# Sidechain replacements in a minibinder for a PrcB C-terminal domain-containing protein

The surface covered by this binder combined exposed strand backbone, a hydrophobic patch extending onto a helix, a polar loop and several arginines. It belonged to a PrcB C-terminal domain-containing protein from Alphaproteobacteria.

Target sequence: MRVPLRNEGRRAPLPALCLLLTGSLTGCASATNWLAGEPPPAVMAEMRDIASPGLVGRGSWTGAVSNAQSAGFLVARTEAEWRALWDLVGQPAPAKLPDRLMALAVFLGTRTTTGYGVEIVDVRLERRPGQRDRLLVRYRETEPPPGGARAQMLTSPYTIVMVDRSEAAARYSRVP

Starting minibinder, 76 residues: QERFEKFLENNHFFQDELLEFLEERAKEKGLSKEEFARLKKIAYKEYVKLARDGEFSKNGITIKELMDRIWKEFQQ

Co-folded model of the target and the binder:
């Protein structure tokens, strides 16, 4: 059965004032398992949903320096694309791209001080009837605080995460 | 279209959005599977090069200009 748009069941649990007591225990266990280490492969598959938390796969790389002089938003689905992505980072690829995975990347471009950073905070698959599916990638930029201590050097922050392979078109949104 | 024209005016874009528009162009031109695979490789390479060289921010290159470069190289 296709996901019915009239299935607002996820919002129906808002009368979950009774469920708040139960949900607290379940939520803690789930978060602890995910944060404690590498998720099982089945957990990665179960994280795929139109309206649920994003597809956050195993393997991530974040750094303050790359070869990107301007912003870039990439998806690598092939070994050639994966190696080109790492050329943009300025390092050899740490491993081959696994067949069942793909990489999502955000590069901020050049900054004149340290203290800038970027992270991908959420990845979600949006199925669109009659249209190409979208992979919604939300990322956050970190800026150094005003007046804070920071080194005056060129940086170029980047982040790369692996997710389940998808042909959905990636879209990137900055969040606060 | 209106969406395409807005996309073309941006100096900031996503690699997958570029591929979507190139796929539509490939269908319009009747490209073979192998020809489209070559077009995608060119597009990916050019996107990486522009980010590396800072052309998206420093030189103000538009999506339209990038697509024209990709198509020209493809026709060689």
């Amino acid at each position: 059965m296709r996901v019915p748009l009239r299935n607002e069941g996820r919002r129906a649990p808002l009368p979950a004032l009774c469920l708040l007591l139960t949900g607290s225990l379940t939520g803690c266990a789930s978060a602890t398992n995910w944060l404690a280490g590498e998720p099982p492969p089945a957990v990665m598959a179960e994280m795929r949903d139109i309206a649920s938390p994003g597809l956050v796969g195993r393997g991530s790389w974040t750094g303050a320096v790359s070869n990107a002089q301007s912003a870039g938003f990439l998806v690598a689905r092939t070994e050639a694309e994966w190696r080109a992505l790492w050329d943009l980072v300025g390092q050899p690829a740490p491993a081959k791209l696994p067949d069942r995975l793909m990489a999502l990347a955000v590069f901020l471009g050049t900054r004149t001080t340290t203290g800038y950073g970027v992270e991908i905070v959420d990845v979600r698959l949006e199925r669109r009837p009659g249209q190409r599916d979208r992979l919604l990638v939300r990322y956050r930029e970190t800026e150094p605080p005003p007046g804070g201590a920071r080194a005056q050097m060129l940086t170029s922050p980047y982040t790369i995460v692996m997710v389940d392979r998808s042909e959905a078109a990636a879209r990137y949104s900055r969040v606060p | 279209q209106e969406r395409f024209e807005k996309f073309l005016e941006n100096n900031h874009f996503f690699q997958d959005e570029l591929l979507e528009f190139l796929e539509e162009r490939a269908k319009e031109k009747g490209l073979s599977k192998e020809e489209f695979a070559r077009l995608k490789k060119i597009a990916y390479k050019e996107y990486v090069k522009l980010a590396r060289d800072g052309e998206f921010s420093k030189n103000g290159i538009t999506i339209k200009e990038l697509m024209d470069r990709i198509w020209k190289e493809f026709q060689q």

All structures and binding effects here came from computation, not measurement. Each mutant was built from, and compared with, the working design, meaning the best one so far.

## p.Phe14Leu, p.Glu20Leu and p.Arg52Glu

This mutant's predicted binding was far weaker than the working design's. Originally, binder Phe14 lay against target Phe73, Arg171 and Tyr172, binder Glu20 met target Arg132 and Ala169, and binder Arg52 made a backbone hydrogen bond to target Gln69. The mutant could not be placed reliably, and no single replacement could be blamed.

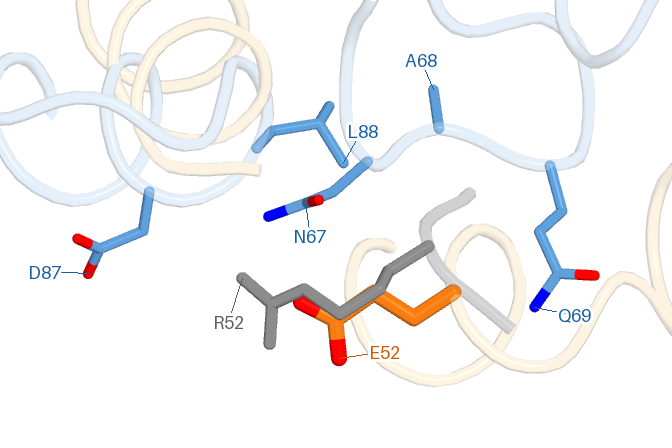
The p.Arg52Glu replacement overlaid on the earlier pose, old side chain gray and new orange, with target residues including Gln69 and Asp87 in blue. Only one of the repeated predictions is pictured each time, with dashes for its possible hydrogen bonds; the discussion ignores those that don't recur across predictions.

## p.Glu20Lys, p.Arg52Gln and p.Glu55Asp

This combination came out as likely much looser than the working design, with no dependable bound structure. A lysine at binder position 20 may have repelled target Arg132, though that change was not tested alone.

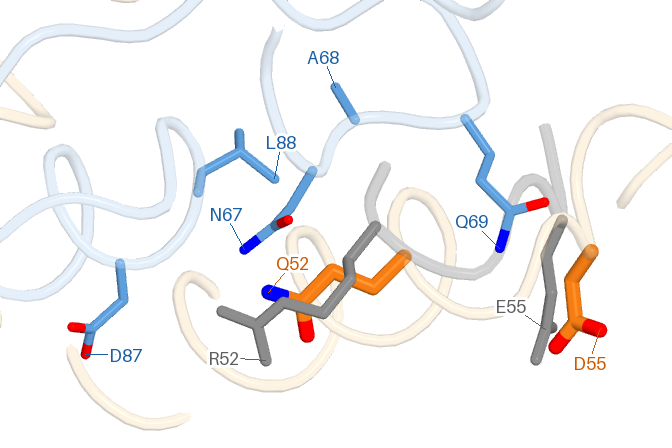
The p.Arg52Gln and p.Glu55Asp replacements on the earlier pose, with target Asn67, Gln69 and Leu88.

## p.His12Met, p.Asp16Val and p.Tyr47Phe

Introducing these replacements sharply lowered predicted affinity and left the binder's placement uncertain. Valine could not keep binder Asp16's salt bridge to target Arg77, and phenylalanine lacked the hydroxyl that linked binder Tyr47 to the backbone of target Phe73. Either loss could have mattered, as could changing binder His12, which also leaned on Phe73.

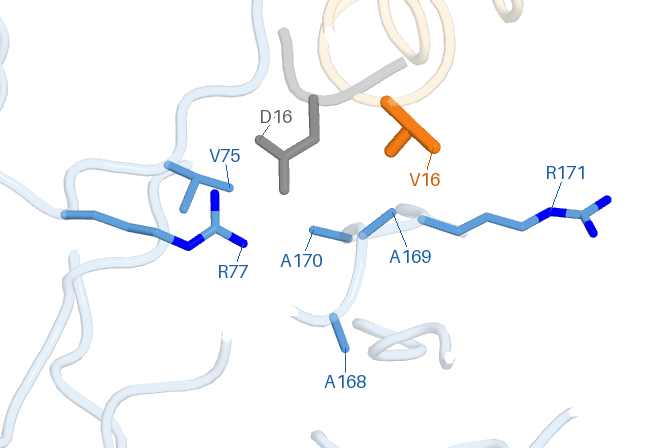
The p.Asp16Val replacement with target Val75, Arg77 and Ala170.

## p.Gly54Gln

Modeling p.Gly54Gln suggested that it impaired binding. The binder's loop glycine had grazed target Gln69 and Ser70, whereas glutamine grazed only Gln69. The binder shifted, bringing its Ser57 against Gln69 but losing its Arg52 backbone hydrogen bond to that residue. Glycine may have allowed a loop shape that larger residues resist.

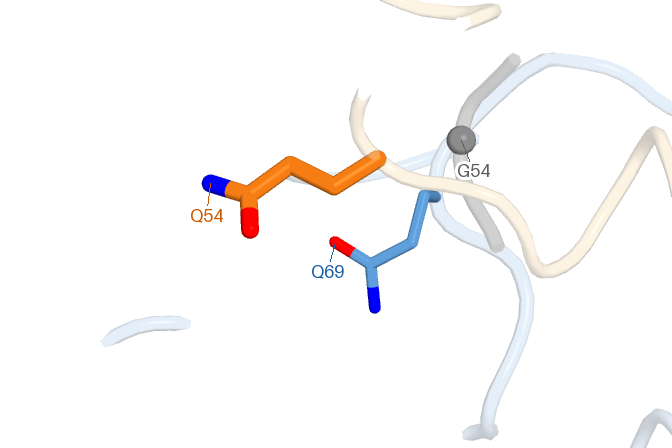
The p.Gly54Gln replacement near target Gln69, with the old binder overlaid on the new pose.

## p.Glu17Arg

For p.Glu17Arg, computed binding was much weaker than the working design's. Glu17, on the binder's second helix, had formed a salt bridge with target Arg171. Reversing the charge presumably turned attraction into repulsion, and no convincing complex emerged.

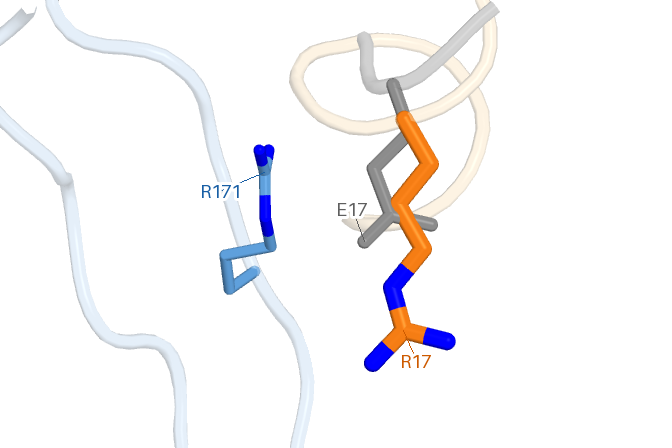
The p.Glu17Arg replacement on the earlier pose, beside target Arg171.

## p.Tyr44Arg

The prediction for p.Tyr44Arg was a far looser binder, with no settled position on the target. From the binder's third helix, Tyr44 had nestled among target Leu74, Val75, Glu81 and Ala84 and hydrogen-bonded to the Val75 backbone. Arginine probably could not replace both ring and hydroxyl, even with a glutamate nearby.

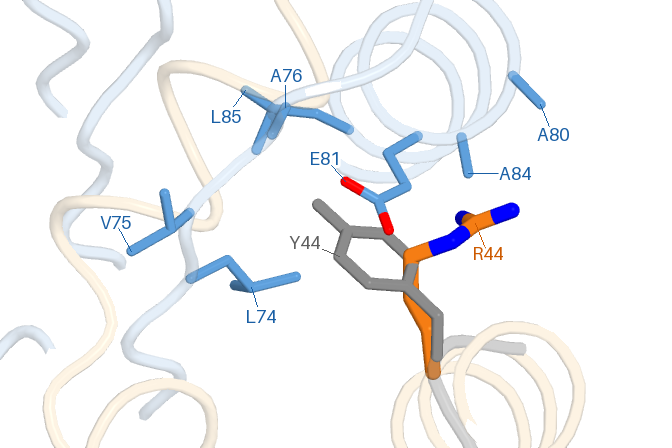
The p.Tyr44Arg replacement on the earlier pose, with target Leu74, Val75, Glu81 and Ala84.

## p.Tyr44Arg, p.Ala51Val and p.Gly54Pro

Making these replacements together greatly reduced expected affinity, and no reliable interface remained. The arginine had been enough to do that alone, so the effects of valine and proline stayed hidden.

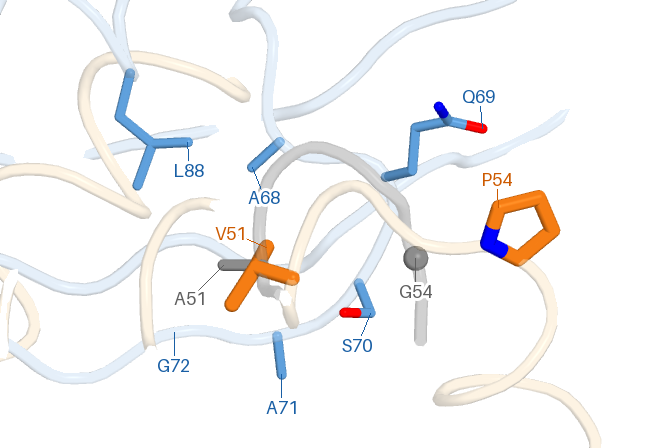
The p.Ala51Val and p.Gly54Pro replacements on the earlier pose, with target Gln69, Ser70 and Leu88.

## p.Gln15Thr, p.Glu17Leu and p.Ala51Val

As modeled, this trio appeared to impair binding severely, leaving the new contacts unknown. Binder Gln15 had paired backbone to backbone with target Phe73, as had binder Ala51 with target Gln69 and Ser70. Threonine and valine branch close to the backbone and may have disturbed those pairings, while leucine removed a charge facing target Arg171.

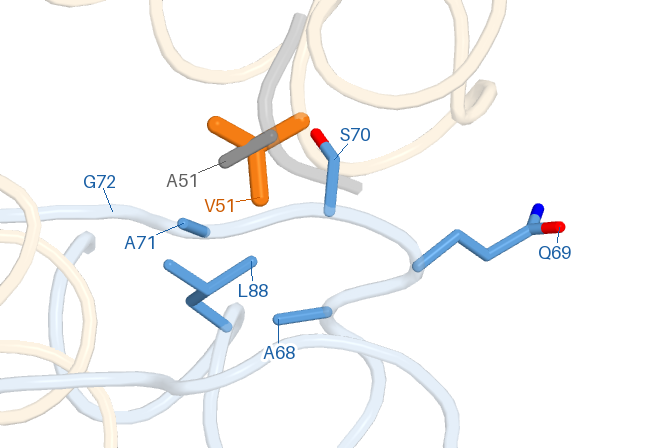
The p.Ala51Val replacement on the earlier pose, with target Gln69, Ser70 and Leu88.

## p.His12Ile, p.Tyr44Lys and p.Gly54Lys

Here predicted binding fell far below the working design's, without a trustworthy docked arrangement. Binder His12 had rested on target Phe73, but losing binder Tyr44 and Gly54 offered a readier explanation, since each had already been sensitive alone.

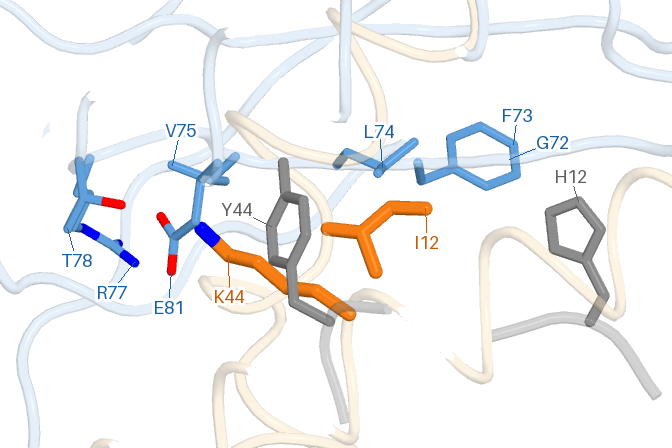
The p.Tyr44Lys and p.His12Ile replacements on the earlier pose, with target Phe73, Val75 and Glu81.

## p.Gly54Tyr

This mutant was computed to bind much more loosely, and its placement was unclear. Because binder Gly54 had only skimmed target Gln69 and Ser70, loop strain or crowding seemed likelier than lost contact, consistent with the milder setback from glutamine.

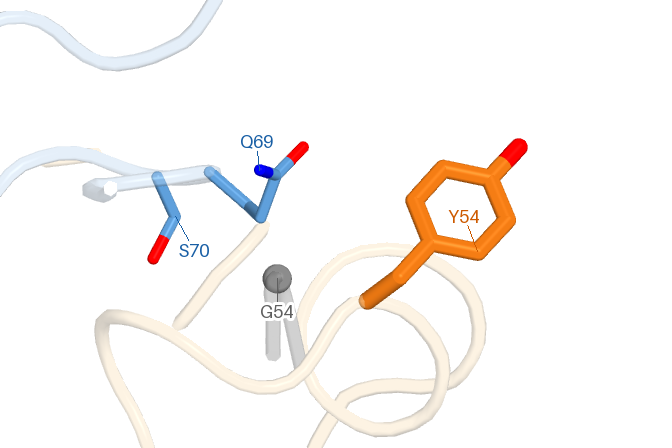
The p.Gly54Tyr replacement with target Gln69 and Ser70.

## p.Glu55Ala

Introducing p.Glu55Ala raised predicted affinity, and this mutant became the working design. Alanine, like glutamate, only brushed target Ser70. However, the binder shifted, its Phe56 gaining a backbone hydrogen bond to Ser70 while its Glu20 lost contact with target Arg132. The smaller, neutral side chain may have let the loop settle more favorably.

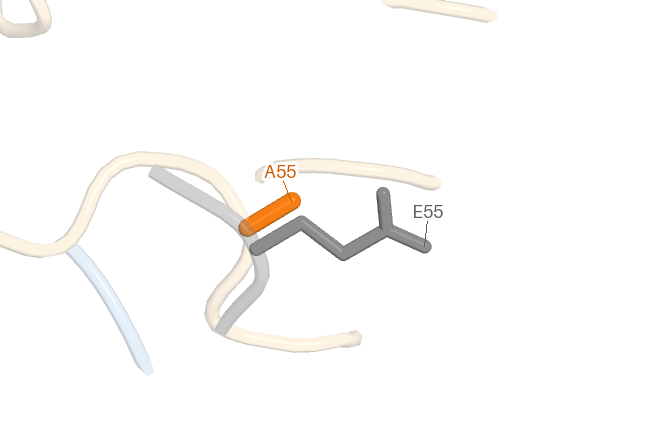
The p.Glu55Ala replacement, with no target residue near enough to draw.

## p.Phe13Leu, p.Phe14Tyr and p.Asp53Ser

In the model, these replacements appeared to enhance binding, and all three were carried forward. Binder Tyr14 kept the ring contacts with target Phe73, Arg171 and Tyr172 and added a hydrogen bond to the Tyr172 backbone. Binder positions 13 and 53 remained marginal neighbors of target Phe73 and Gln69, respectively, while binder Gln15 lost a hydrogen bond to the target's Val75 backbone. The new hydroxyl was a plausible cause of the gain, but no mutant isolated it.

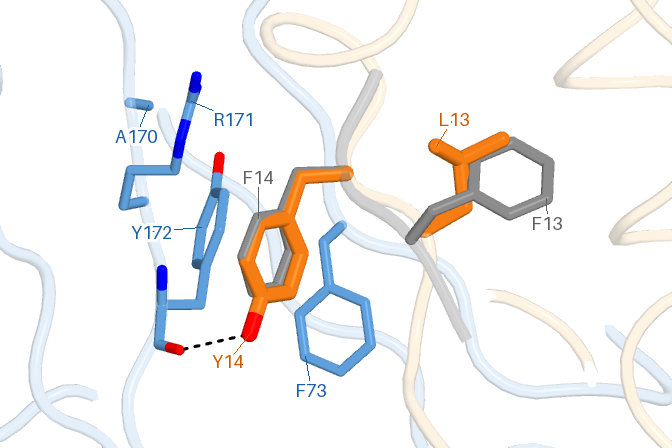
The p.Phe14Tyr and p.Phe13Leu replacements with target Phe73, Arg171 and Tyr172.

## p.Lys58Gly

This mutant's predicted binding was on par with the working design's, and it was not kept. Neither lysine nor glycine at this binder loop position made lasting contact with the target.

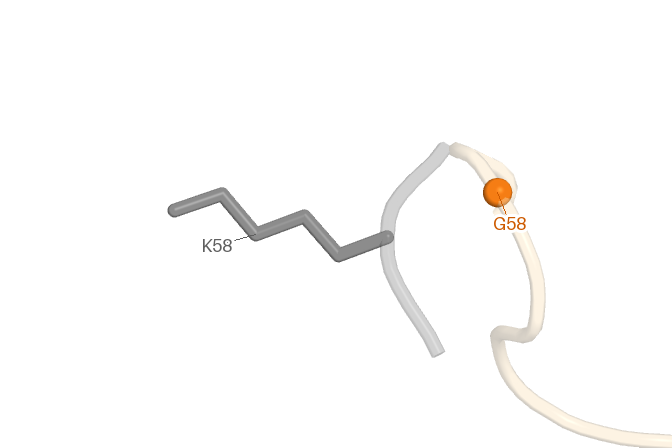
The p.Lys58Gly replacement, with no target residue within drawing range.

## p.Asp16Val

On its own, p.Asp16Val gave what was likely a far looser binder in the model. Binder Asp16 had fitted against target Val75, Ala169 and Ala170, with a salt bridge to Arg77 and a hydrogen bond to the Ala170 backbone. Valine retained only packing against Ala170, and binder Tyr14 and Glu17 lost contact with target Arg171. The carboxylate seemed to anchor its neighbors as well.

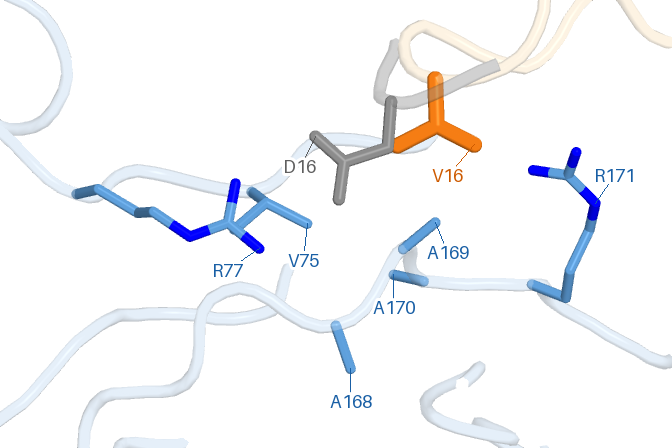
The p.Asp16Val replacement with target Arg77, Ala170 and Arg171.

## p.Phe21Tyr

Introducing p.Phe21Tyr kept expected affinity about the same, so the working design stayed. Neither ring engaged the target consistently. Binder Glu17 gained a salt bridge to target Arg171, and binder Glu20 gained one to target Arg134 plus contact with Arg132. The contacts did not explain why binding stayed level.

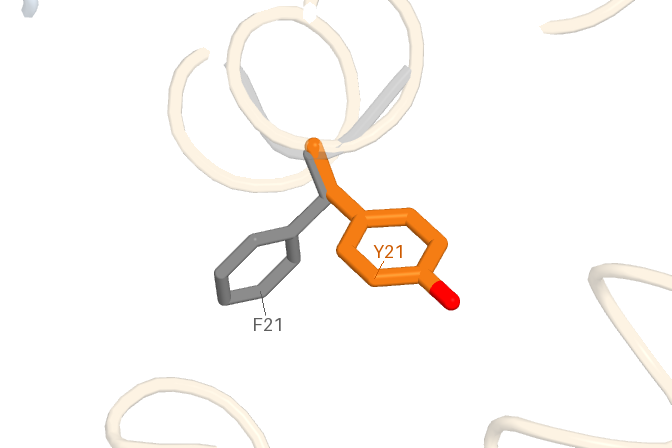
The p.Phe21Tyr replacement, with no target residue close enough to show.

## p.Tyr14Asn, p.Glu17Leu and p.Ser57Glu

When modeled, this set appeared to impair binding, and it was not adopted. Binder Asn14 still met target Phe73 and Tyr172 but lost the Arg171 contact and the bond to the Tyr172 backbone. Binder Leu17 scarcely reached Arg171, while binder Glu57 kept serine's contact with target Ser70. Elsewhere, binder Gln15 regained its bond to target Val75, but binder Glu23 lost a salt bridge to target Arg132 and binder Arg52 a backbone bond to target Gln69. The reduced hold on Arg171 may have contributed.

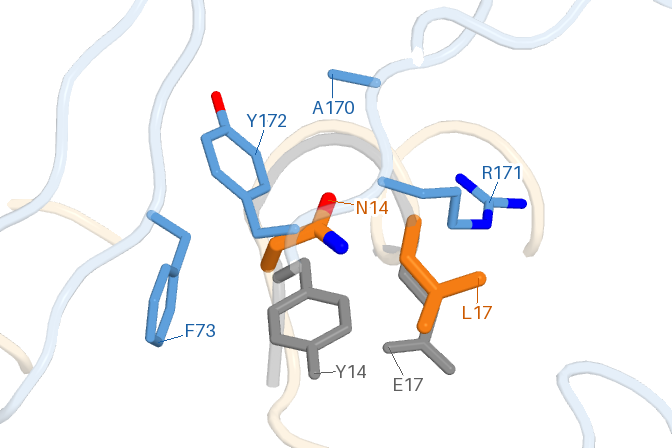
The p.Tyr14Asn and p.Glu17Leu replacements with target Phe73, Arg171 and Tyr172, the old binder overlaid on the new pose.

## The resulting design

The best design carried p.Phe13Leu, p.Phe14Tyr, p.Asp53Ser and p.Glu55Ala. Its predicted binding was far better than the starting design's, and its interface was modeled with confidence.

Final sequence: QERFEKFLENNHLYQDELLEFLEERAKEKGLSKEEFARLKKIAYKEYVKLARSGAFSKNGITIKELMDRIWKEFQQ

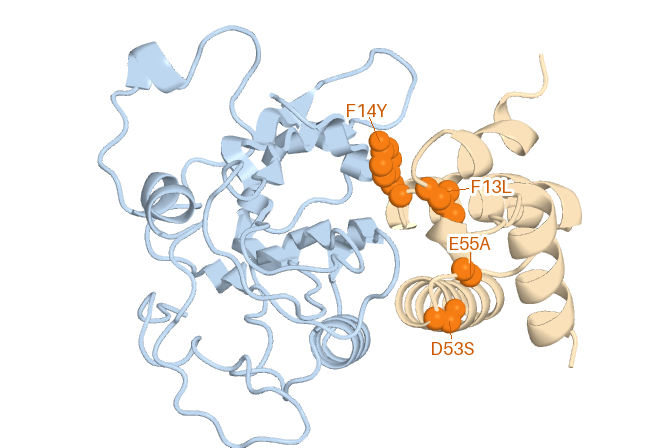
The whole final complex, target pale blue and binder pale orange, with side chains that differ from the start as orange spheres.

## What this target wanted from a binder

The predictions favored tyrosines at binder positions 14, 44 and 47, each laying a ring on the surface and hydrogen-bonding to target backbone, at Tyr172, Val75 and Phe73 respectively. They also favored acidic side chains facing the target's arginines, especially binder Asp16 opposite Arg77, with binder Glu17, Glu20 and Glu23 near Arg171 and Arg132.

Binder Gln15, Ala51 and Arg52 supplied backbone pairing, and binder Val48 covered target Leu88. In the following binder loop, the predictions preferred small residues, glycine at 54 and alanine at 55. They argued against a hydrophobic substitute for Asp16, positive charge at 17 or 44, and bulk at 54, however lightly that glycine touched the target.